A Nanobody Against a Thioredoxin-Domain Protein: Changes at the Interface

The target was a thioredoxin domain-containing protein from diatoms (Bacillariophyta), and the sequence used may be one domain of it. Proteins with this fold often use a pair of cysteines to exchange disulfide bonds. The binder was a nanobody, a single antibody domain of 112 residues. Both chains are numbered sequentially from their first residue, so the numbers do not follow antibody schemes.

Target sequence: MVVPAIKPGEVVHCSSEEDYFEILQLAGDKLVVVDCFAEWCPPCKAIAPVFEAFARQHPQVVFLKVDVDHVPTIKSILSVWAMPTFAFVKHGSKVGSFVGAKESMLKYGIENDGNVGICSSCAIM

Starting binder: EVQLVESGGGLVQAGGSLRLSCVASGITLRNHILAWYRQPPGNERDWVATIMNRNTYYADSVKGRFTVSRDNAKNTLYLQMNSLEPEDTATYYCWDLRNKIWGQGTLVTVSS

Here is the predicted structure of the unmutated complex.
């Protein structure tokens, strides 16, 4: 029996929609950054170490990693249609997202409390 | 003994409405993360809706037609189902994430 836990400075791995909702509840007022990836996705693998480094640098932010092929519920909730997608969630609601292994966008979103805006052109990249 | 009991299922014509209830006993549902799942005949159990604090989340297939809610005074989770379609035919189950328990299910049959 696995109970998800938030450890500051570490990436949380989400294996079910139940894990996702439990983490969101535990996060409270904290920004949650969700790395939506797939095993077949080389850009997802390339940016994974960067995501882990950001987690270590921002212990006040919750970093969550979800394999959307194994948790299609989360893919639907976050409107993921291309990988990787990084979603920013506050108080249980998505406040921003972008598509692609874009380190600078990830840094910007983390530093601006998830306010990367709704970028319609980012949906396909 | 901790139990979740669903009710409100039945036979309804397409376009109709039903309200499902899930009453808990032996536990208090207040502040729990609660969900509805459904199992269509011969298929796997699918997620339908979740309620967490003031947030509600819906599967794309039911968004705009179904509304999940709870009444803490009655210790009850609800699912209001409008504009029902034959594809909504399933046994509906409530789920309490905190206690990791399912109800027994209530059958909804939507005829065309």

The starting nanobody was modelled against two target helices and a nearby loop. One helix offered acidic residues (E17, E18, E22) around the aromatic F21, with Q25 further along; the other offered T73, S76 and I77; the loop offered H91 and G92. On the binder, I33, T50, M52 and Y57 packed against F21. N55 and Y57 hydrogen-bonded to the target's loop backbone, Y37 to E17 and E18, and D60 to S76. W47 lay on T73 and I77, while W95 and L97 lay along the acidic helix.

Structures and outcomes alike were computed, not measured: the effect of each sequence change was inferred from how a structure prediction model judged the interface. Each mutant was built on the best design so far, at first the starting nanobody, and replaced it only if predicted to bind better.

The first mutant combined N55I and Y57F. N55 hydrogen-bonded to the backbone of target H91 and packed on G92; Y57 packed on F21 and I77 and hydrogen-bonded to the backbone of G92. Predicted binding was far weaker, and the swaps were dropped. I55 still lay on H91 and G92, and F57 on F21 and I77, but both hydrogen bonds were gone. Losing that polar pairing probably hurt.

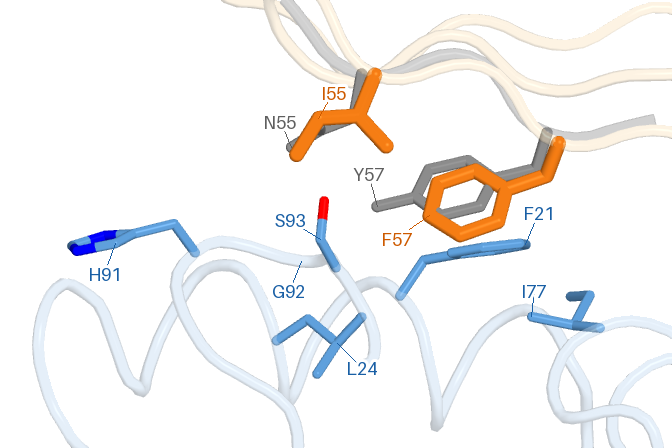
N55I and Y57F on the binder (old side chains gray, new ones orange) beside target residues F21, L24, I77, H91, G92 and S93 (blue). Each close-up shows one of several predicted models, with close polar atoms joined by dashes; a bond that most other predictions lack is treated as absent in the text.

Next came T50E with Y57N. T50 packed on target F21, and Y57 made the contacts just described. The predicted effect was strongly negative, so the best design so far stayed the same. The model found no reliable placement for the mutant. A likely reason is that a charged and a polar side chain suit greasy F21 poorly.

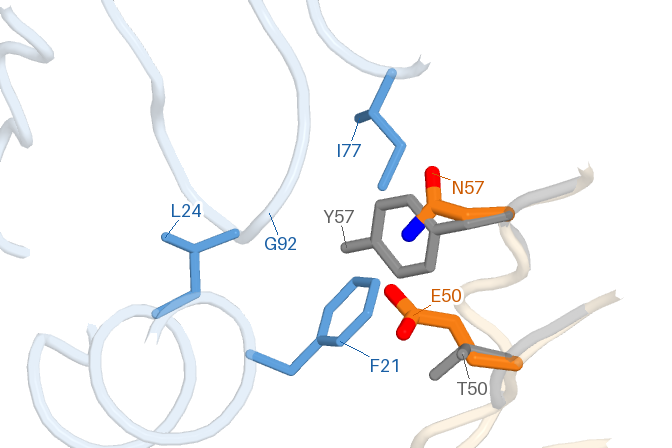
T50E and Y57N laid onto the earlier design's pose, with target residues F21, L24, I77 and G92.

The third mutant paired Y57S with L97F. Y57 was the aromatic contact to F21 and I77; L97 packed on target E18 and E22. Predicted binding fell sharply, and neither swap was kept. With no dependable pose, new contacts cannot be read, though serine's lack of a ring to cover F21 may have contributed.

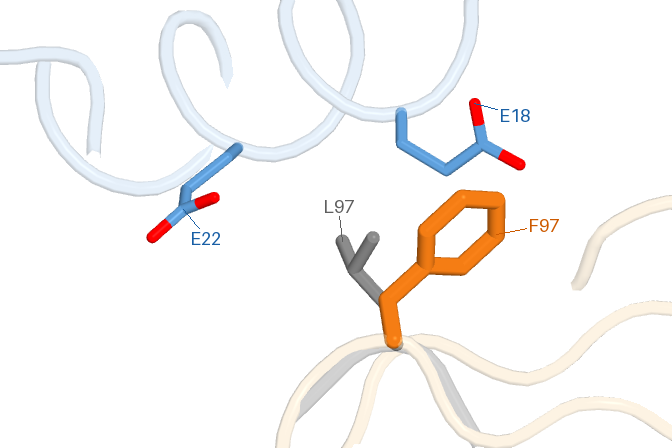
L97F laid onto the earlier design's pose, near target residues E18 and E22.

I33L and T50S were then tried together. I33 packed on target F21 and Q25, and T50 on F21. Predicted binding was much weaker, and the mutant was set aside. Both swaps are mild, and the uncertain model does not explain so large a drop.

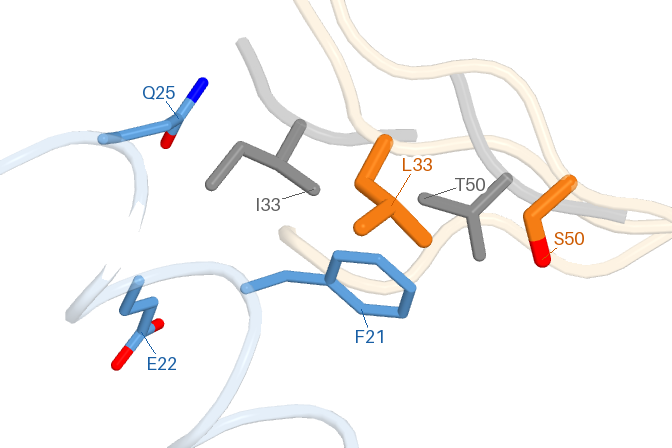
I33L and T50S near target residues F21, E22 and Q25.

T50V was joined to N55L in the next mutant. T50 touched F21, while N55 held the backbone of H91 and packed on G92. The predicted effect was again strongly negative, leaving the best design so far in place. No trustworthy interface emerged. Leucine cannot replace asparagine's side-chain hydrogen bond, which may be part of the reason.

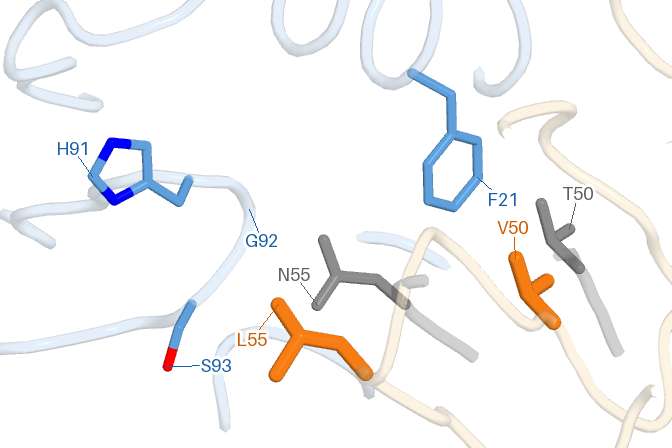
T50V and N55L near target residues F21, H91, G92 and S93.

N55V plus Y57R changed both residues that hydrogen-bonded to the target's loop backbone; Y57 also packed on F21 and I77. Predicted binding was far weaker, and the swaps were discarded. The pose was too uncertain to interpret, but valine cannot make the lost side-chain hydrogen bond, and arginine brings charge to a greasy patch.

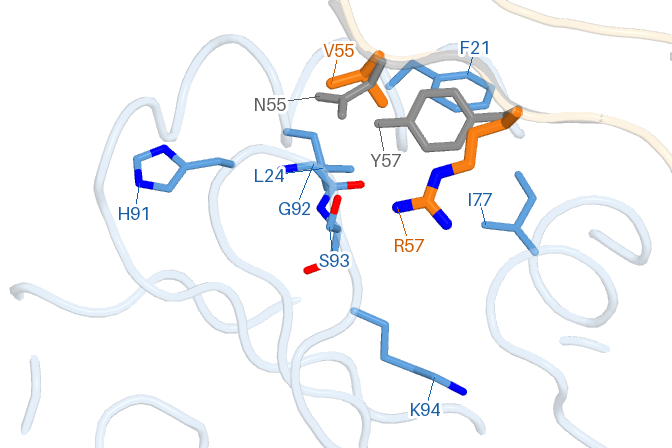
N55V and Y57R laid onto the earlier design's pose, with target residues F21, L24, I77, H91, G92, S93 and K94.

N53S and N55H followed. N53 made only marginal contact with target Q25; N55 was the partner of H91 and G92. The mutant was predicted to bind much less well, and was not carried forward. Histidine can also form hydrogen bonds, so the loss is not simply explained, and the model gave no firm contacts to examine.

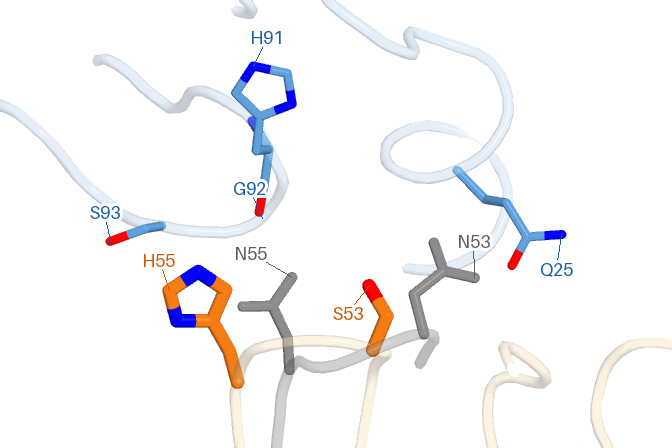
N53S and N55H near target residues Q25, H91, G92 and S93.

The same two positions changed again in N53D + N55R, starting from the same slight touch on Q25 and the same hold on H91 and G92. Predicted binding dropped steeply, so the best design so far was unchanged. The model did not settle on an interface. Two new charges may have disturbed this region, but the contacts cannot confirm it.

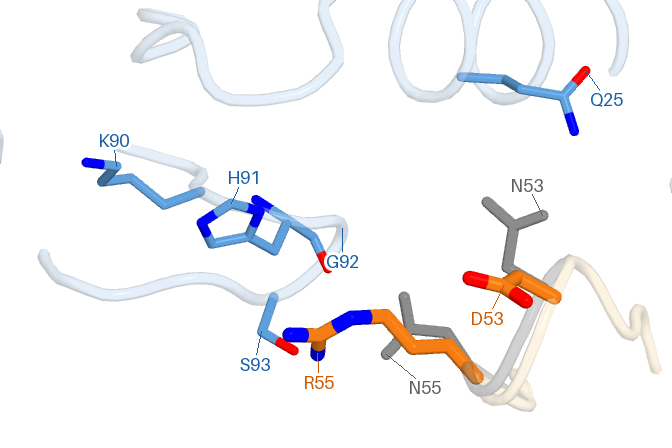
N53D and N55R laid onto the earlier design's pose, with target residues Q25, K90, H91, G92 and S93.

Y57K + L97V altered the aromatic contact to F21 and I77 and the leucine that packed on E18 and E22. The predicted effect was strongly negative, and both swaps were dropped. No secure pose was found. Lysine's charge is a poor match for F21 and I77, which is the likeliest reason, though L97V may have contributed.

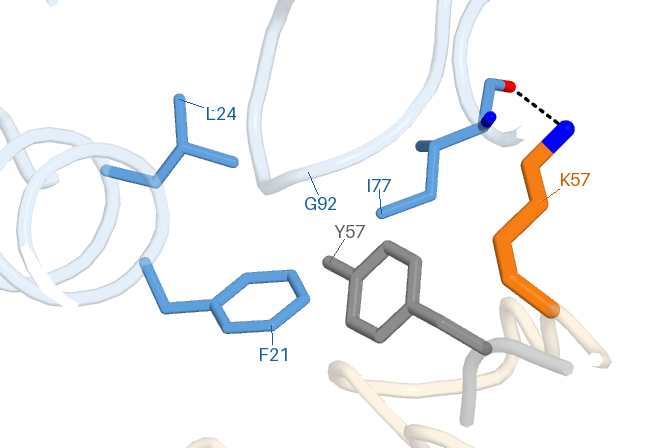
Y57K near target residues F21, L24, I77 and G92.

I33V was next combined with N55K. I33 packed on F21 and Q25; N55 hydrogen-bonded to the backbone of H91 and packed on G92. Predicted binding was essentially unchanged, so the best design so far was retained. V33 kept only Q25, while K55 hydrogen-bonded to target S93. L97 gained contact with F21, and M52 lost Q25. The gains and losses perhaps offset one another.

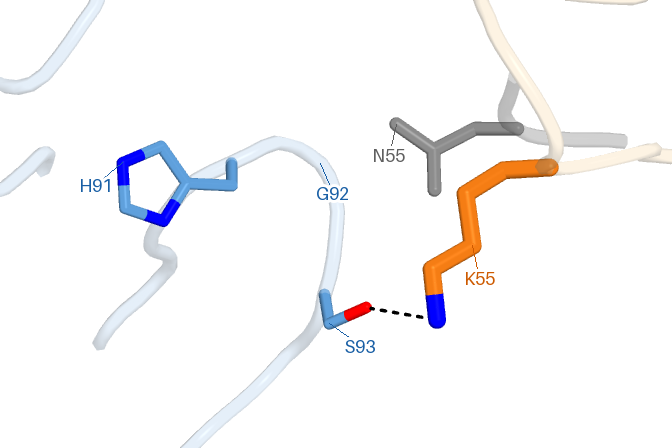
N55K near target residues H91, G92 and S93.

Y57W and L97I kept a ring at 57 and a greasy side chain at 97. Y57 had touched F21, I77 and G92, and L97 had touched E18 and E22. Predicted binding was weaker, and the mutant was not kept. W57 still packed on F21, I77 and G92, and I97 added F21 to its contacts. Loss of the tyrosine's hydrogen bond to the G92 backbone may explain the decline.

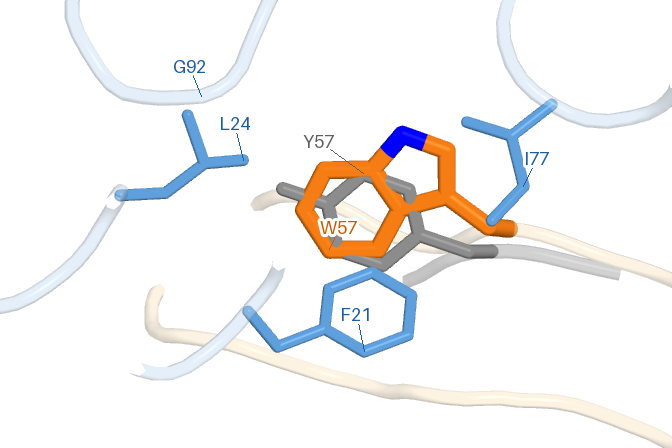
Y57W near target residues F21, L24, I77 and G92.

N55Y was paired with W95N. N55 held H91 and G92, and W95 packed on target E18. The predicted effect was negative, and the swaps were not carried forward. Y55 kept the hydrogen bond to the H91 backbone and packed on H91 and G92, but N95 held nothing steadily. R98 gained a salt bridge with E22 and packing on M1, and I33 reached E22, while D60 lost S76 and L97 lost E22. Losing the large W95 side chain from the interface may have outweighed the gains.

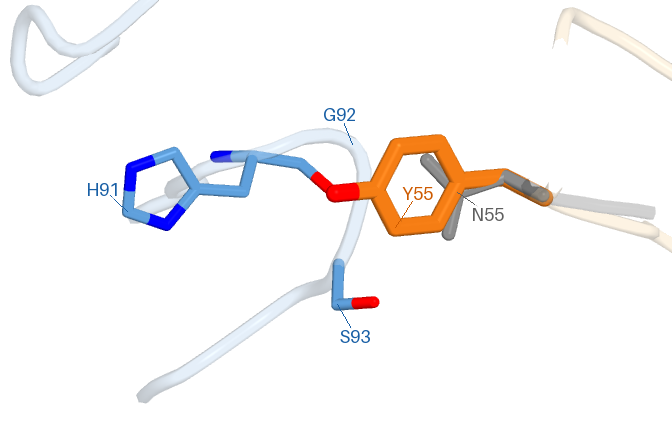
N55Y near target residues H91, G92 and S93.

N31M was tried with Y57K. N31 only grazed target Q25, whereas Y57 packed on F21 and I77 and hydrogen-bonded to the G92 backbone. Predicted binding was far weaker, and the best design so far remained. The placement was again unreliable. Lysine at 57 had also done poorly alongside L97V, so its charge beside greasy residues is a reasonable suspect.

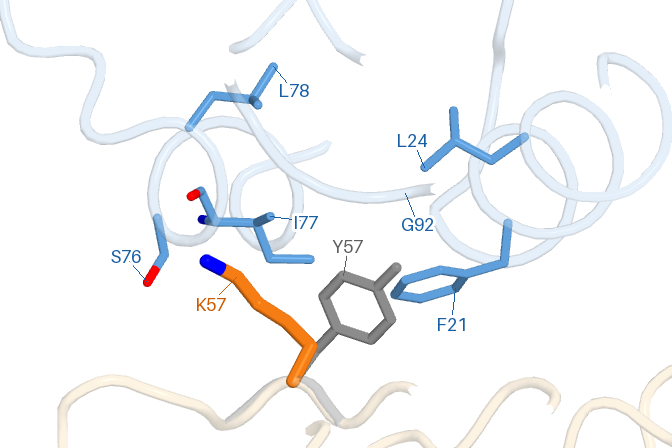
Y57K laid onto the earlier design's pose, with target residues F21, L24, S76, I77, L78 and G92.

I33F and Y57F came together next. I33 packed on F21 and Q25; Y57 packed on F21 and I77 and hydrogen-bonded to the G92 backbone. Predicted binding was stronger, and this mutant became the best design so far. The whole pose shifted: F33 lay on E18 and E22, and F57 on F21, L24 and G92. W47 gained packing on S76 and a hydrogen bond to it from its own backbone, and Y37 reached T73. W47 lost T73, M52 lost L24, and N55 lost the H91 backbone. Two aromatic side chains may suit the shifted pose, but the swaps were not separated.

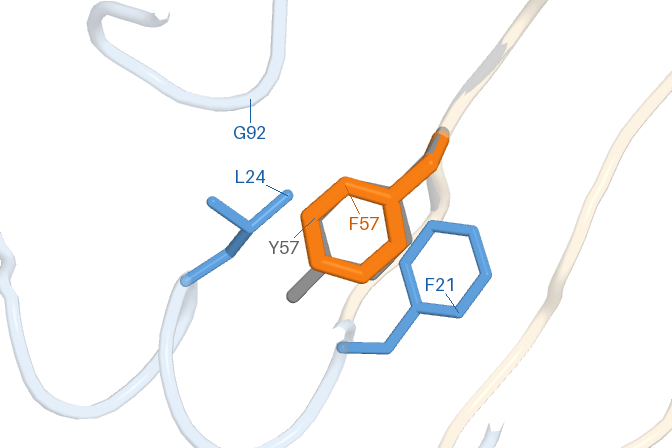
Y57F with the old binder laid onto the new pose, near target residues F21, L24 and G92.

On this new background, M52L was joined to W95M. M52 now packed on F21 and E22, and W95 hydrogen-bonded to target E17. Predicted binding was much weaker, and both swaps were rejected. The model gave no dependable contacts, but methionine cannot replace tryptophan's side-chain hydrogen bond, a plausible part of the loss.

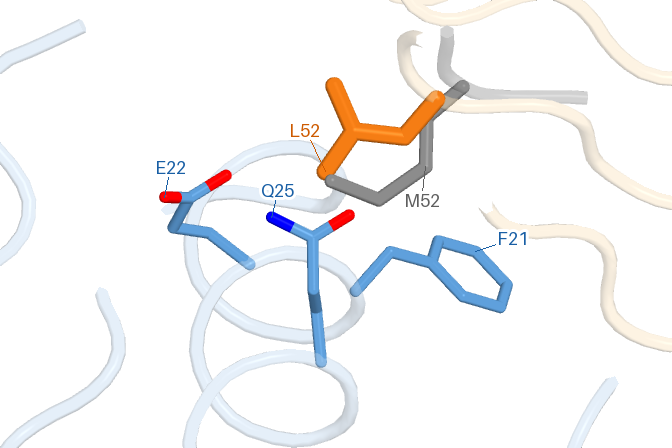
M52L near target residues F21, E22 and Q25.

M52G and N55I followed. M52 packed on F21 and E22, while N55, in the shifted pose, hydrogen-bonded to and packed on Q25. The predicted effect was positive, and the mutant became the best design so far. G52 made no steady contact, I55 packed on Q25, and F33 now reached F21 as well. Removing the bulky methionine may have made room for F33, though the pair does not show which swap mattered.

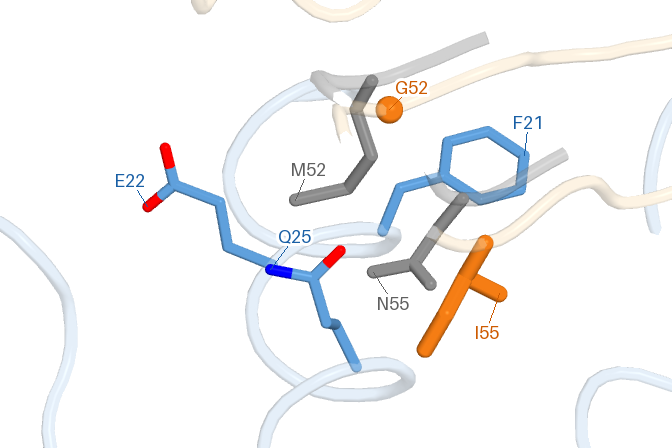
M52G and N55I near target residues F21, E22 and Q25.

L97Y was combined with R98P. L97 packed on E17, E18 and F21; R98 packed on M1 and E18 and formed a salt bridge with E18. Predicted binding was far weaker, so the best design so far was kept. Y97 retained its packing and added a hydrogen bond to E17, but P98 scarcely met E18. D60 gained a salt bridge with K94, while K63 lost its hydrogen bond to S93 and W95 its bond to E17. Loss of R98's positive charge beside an acidic residue is a likely cause.

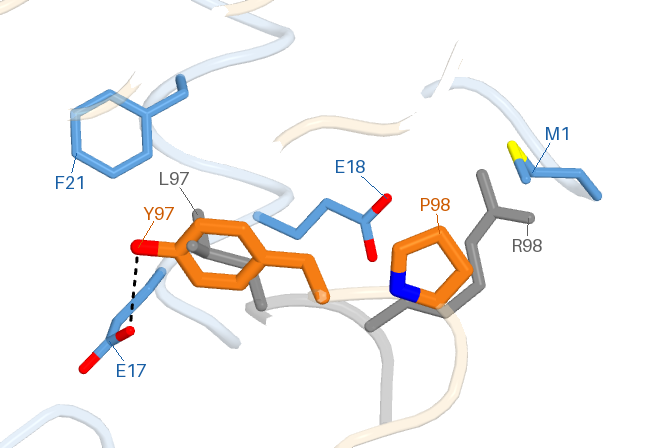
L97Y and R98P near target residues M1, E17, E18 and F21.

F33M and T50I were tested together. F33 packed on F21 and E22, and T50 on F21. Predicted binding dropped sharply, and the swaps were not kept. No reliable pose was available; loss of the aromatic ring at 33 may have mattered, but T50I could equally be responsible.

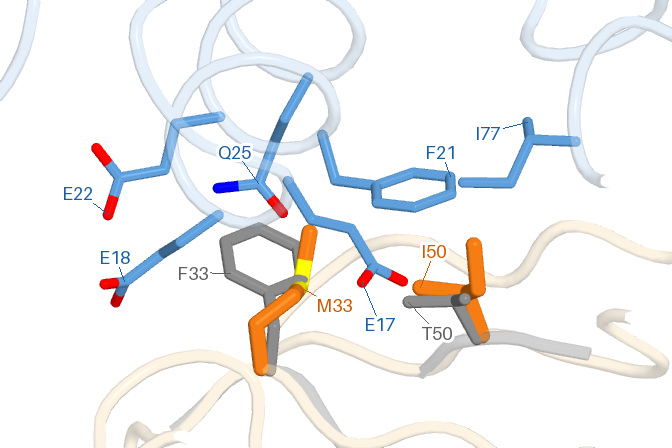
F33M and T50I laid onto the earlier design's pose, with target residues E17, E18, F21, E22, Q25 and I77.

The overall best was therefore the mutant carrying I33F, Y57F, M52G and N55I, predicted to bind far better than the starting nanobody.

Final binder: EVQLVESGGGLVQAGGSLRLSCVASGITLRNHFLAWYRQPPGNERDWVATIGNRITFYADSVKGRFTVSRDNAKNTLYLQMNSLEPEDTATYYCWDLRNKIWGQGTLVTVSS

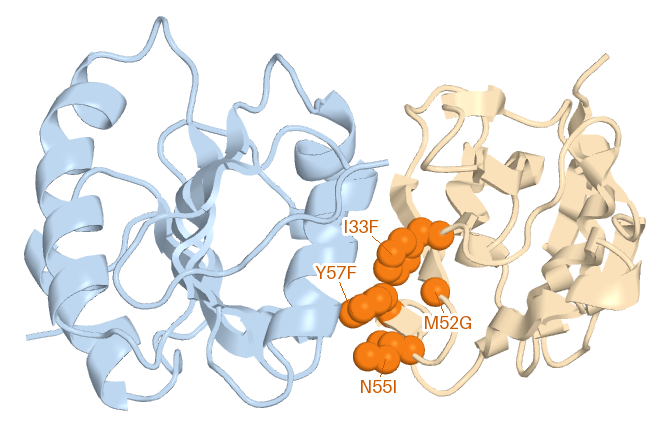
The whole final complex, with the target pale blue, the binder pale orange, and the side chains that differ from the start shown as orange spheres.

What this target wants from a binder, as far as the predictions go, is a greasy, partly aromatic surface around F21, edged by groups that answer its acidic helix. Position 57 favors an aromatic ring: phenylalanine served in the final design, while mutants with asparagine, serine, arginine or lysine there all fared badly. A ring alone was not enough, since Y57F with N55I failed in the original pose and Y57W with L97I was weaker. Position 33 favors phenylalanine in the shifted pose, against F21 and E22.

Threonine at 50, beside F21, is best left alone; glutamate, serine, valine and isoleucine all appeared in much weaker mutants, though never by themselves. Leucine at 97 likewise outlasted every replacement tried. At 98, a positive charge suits E18, and proline is best avoided. At 95, tryptophan is favored, with its hydrogen bond to E17. Y37, W47 and K63 were never changed, and they add contacts to E17 and T73, to F21, S76 and I77, and to S93.

Positions 52 and 55 depend on the pose. Glycine at 52 and isoleucine at 55 were favored together after the shift, yet isoleucine at 55 had been part of a failure before it. Because every mutant carried two swaps, these lessons remain tentative, and whether any of these designs truly binds is unknown.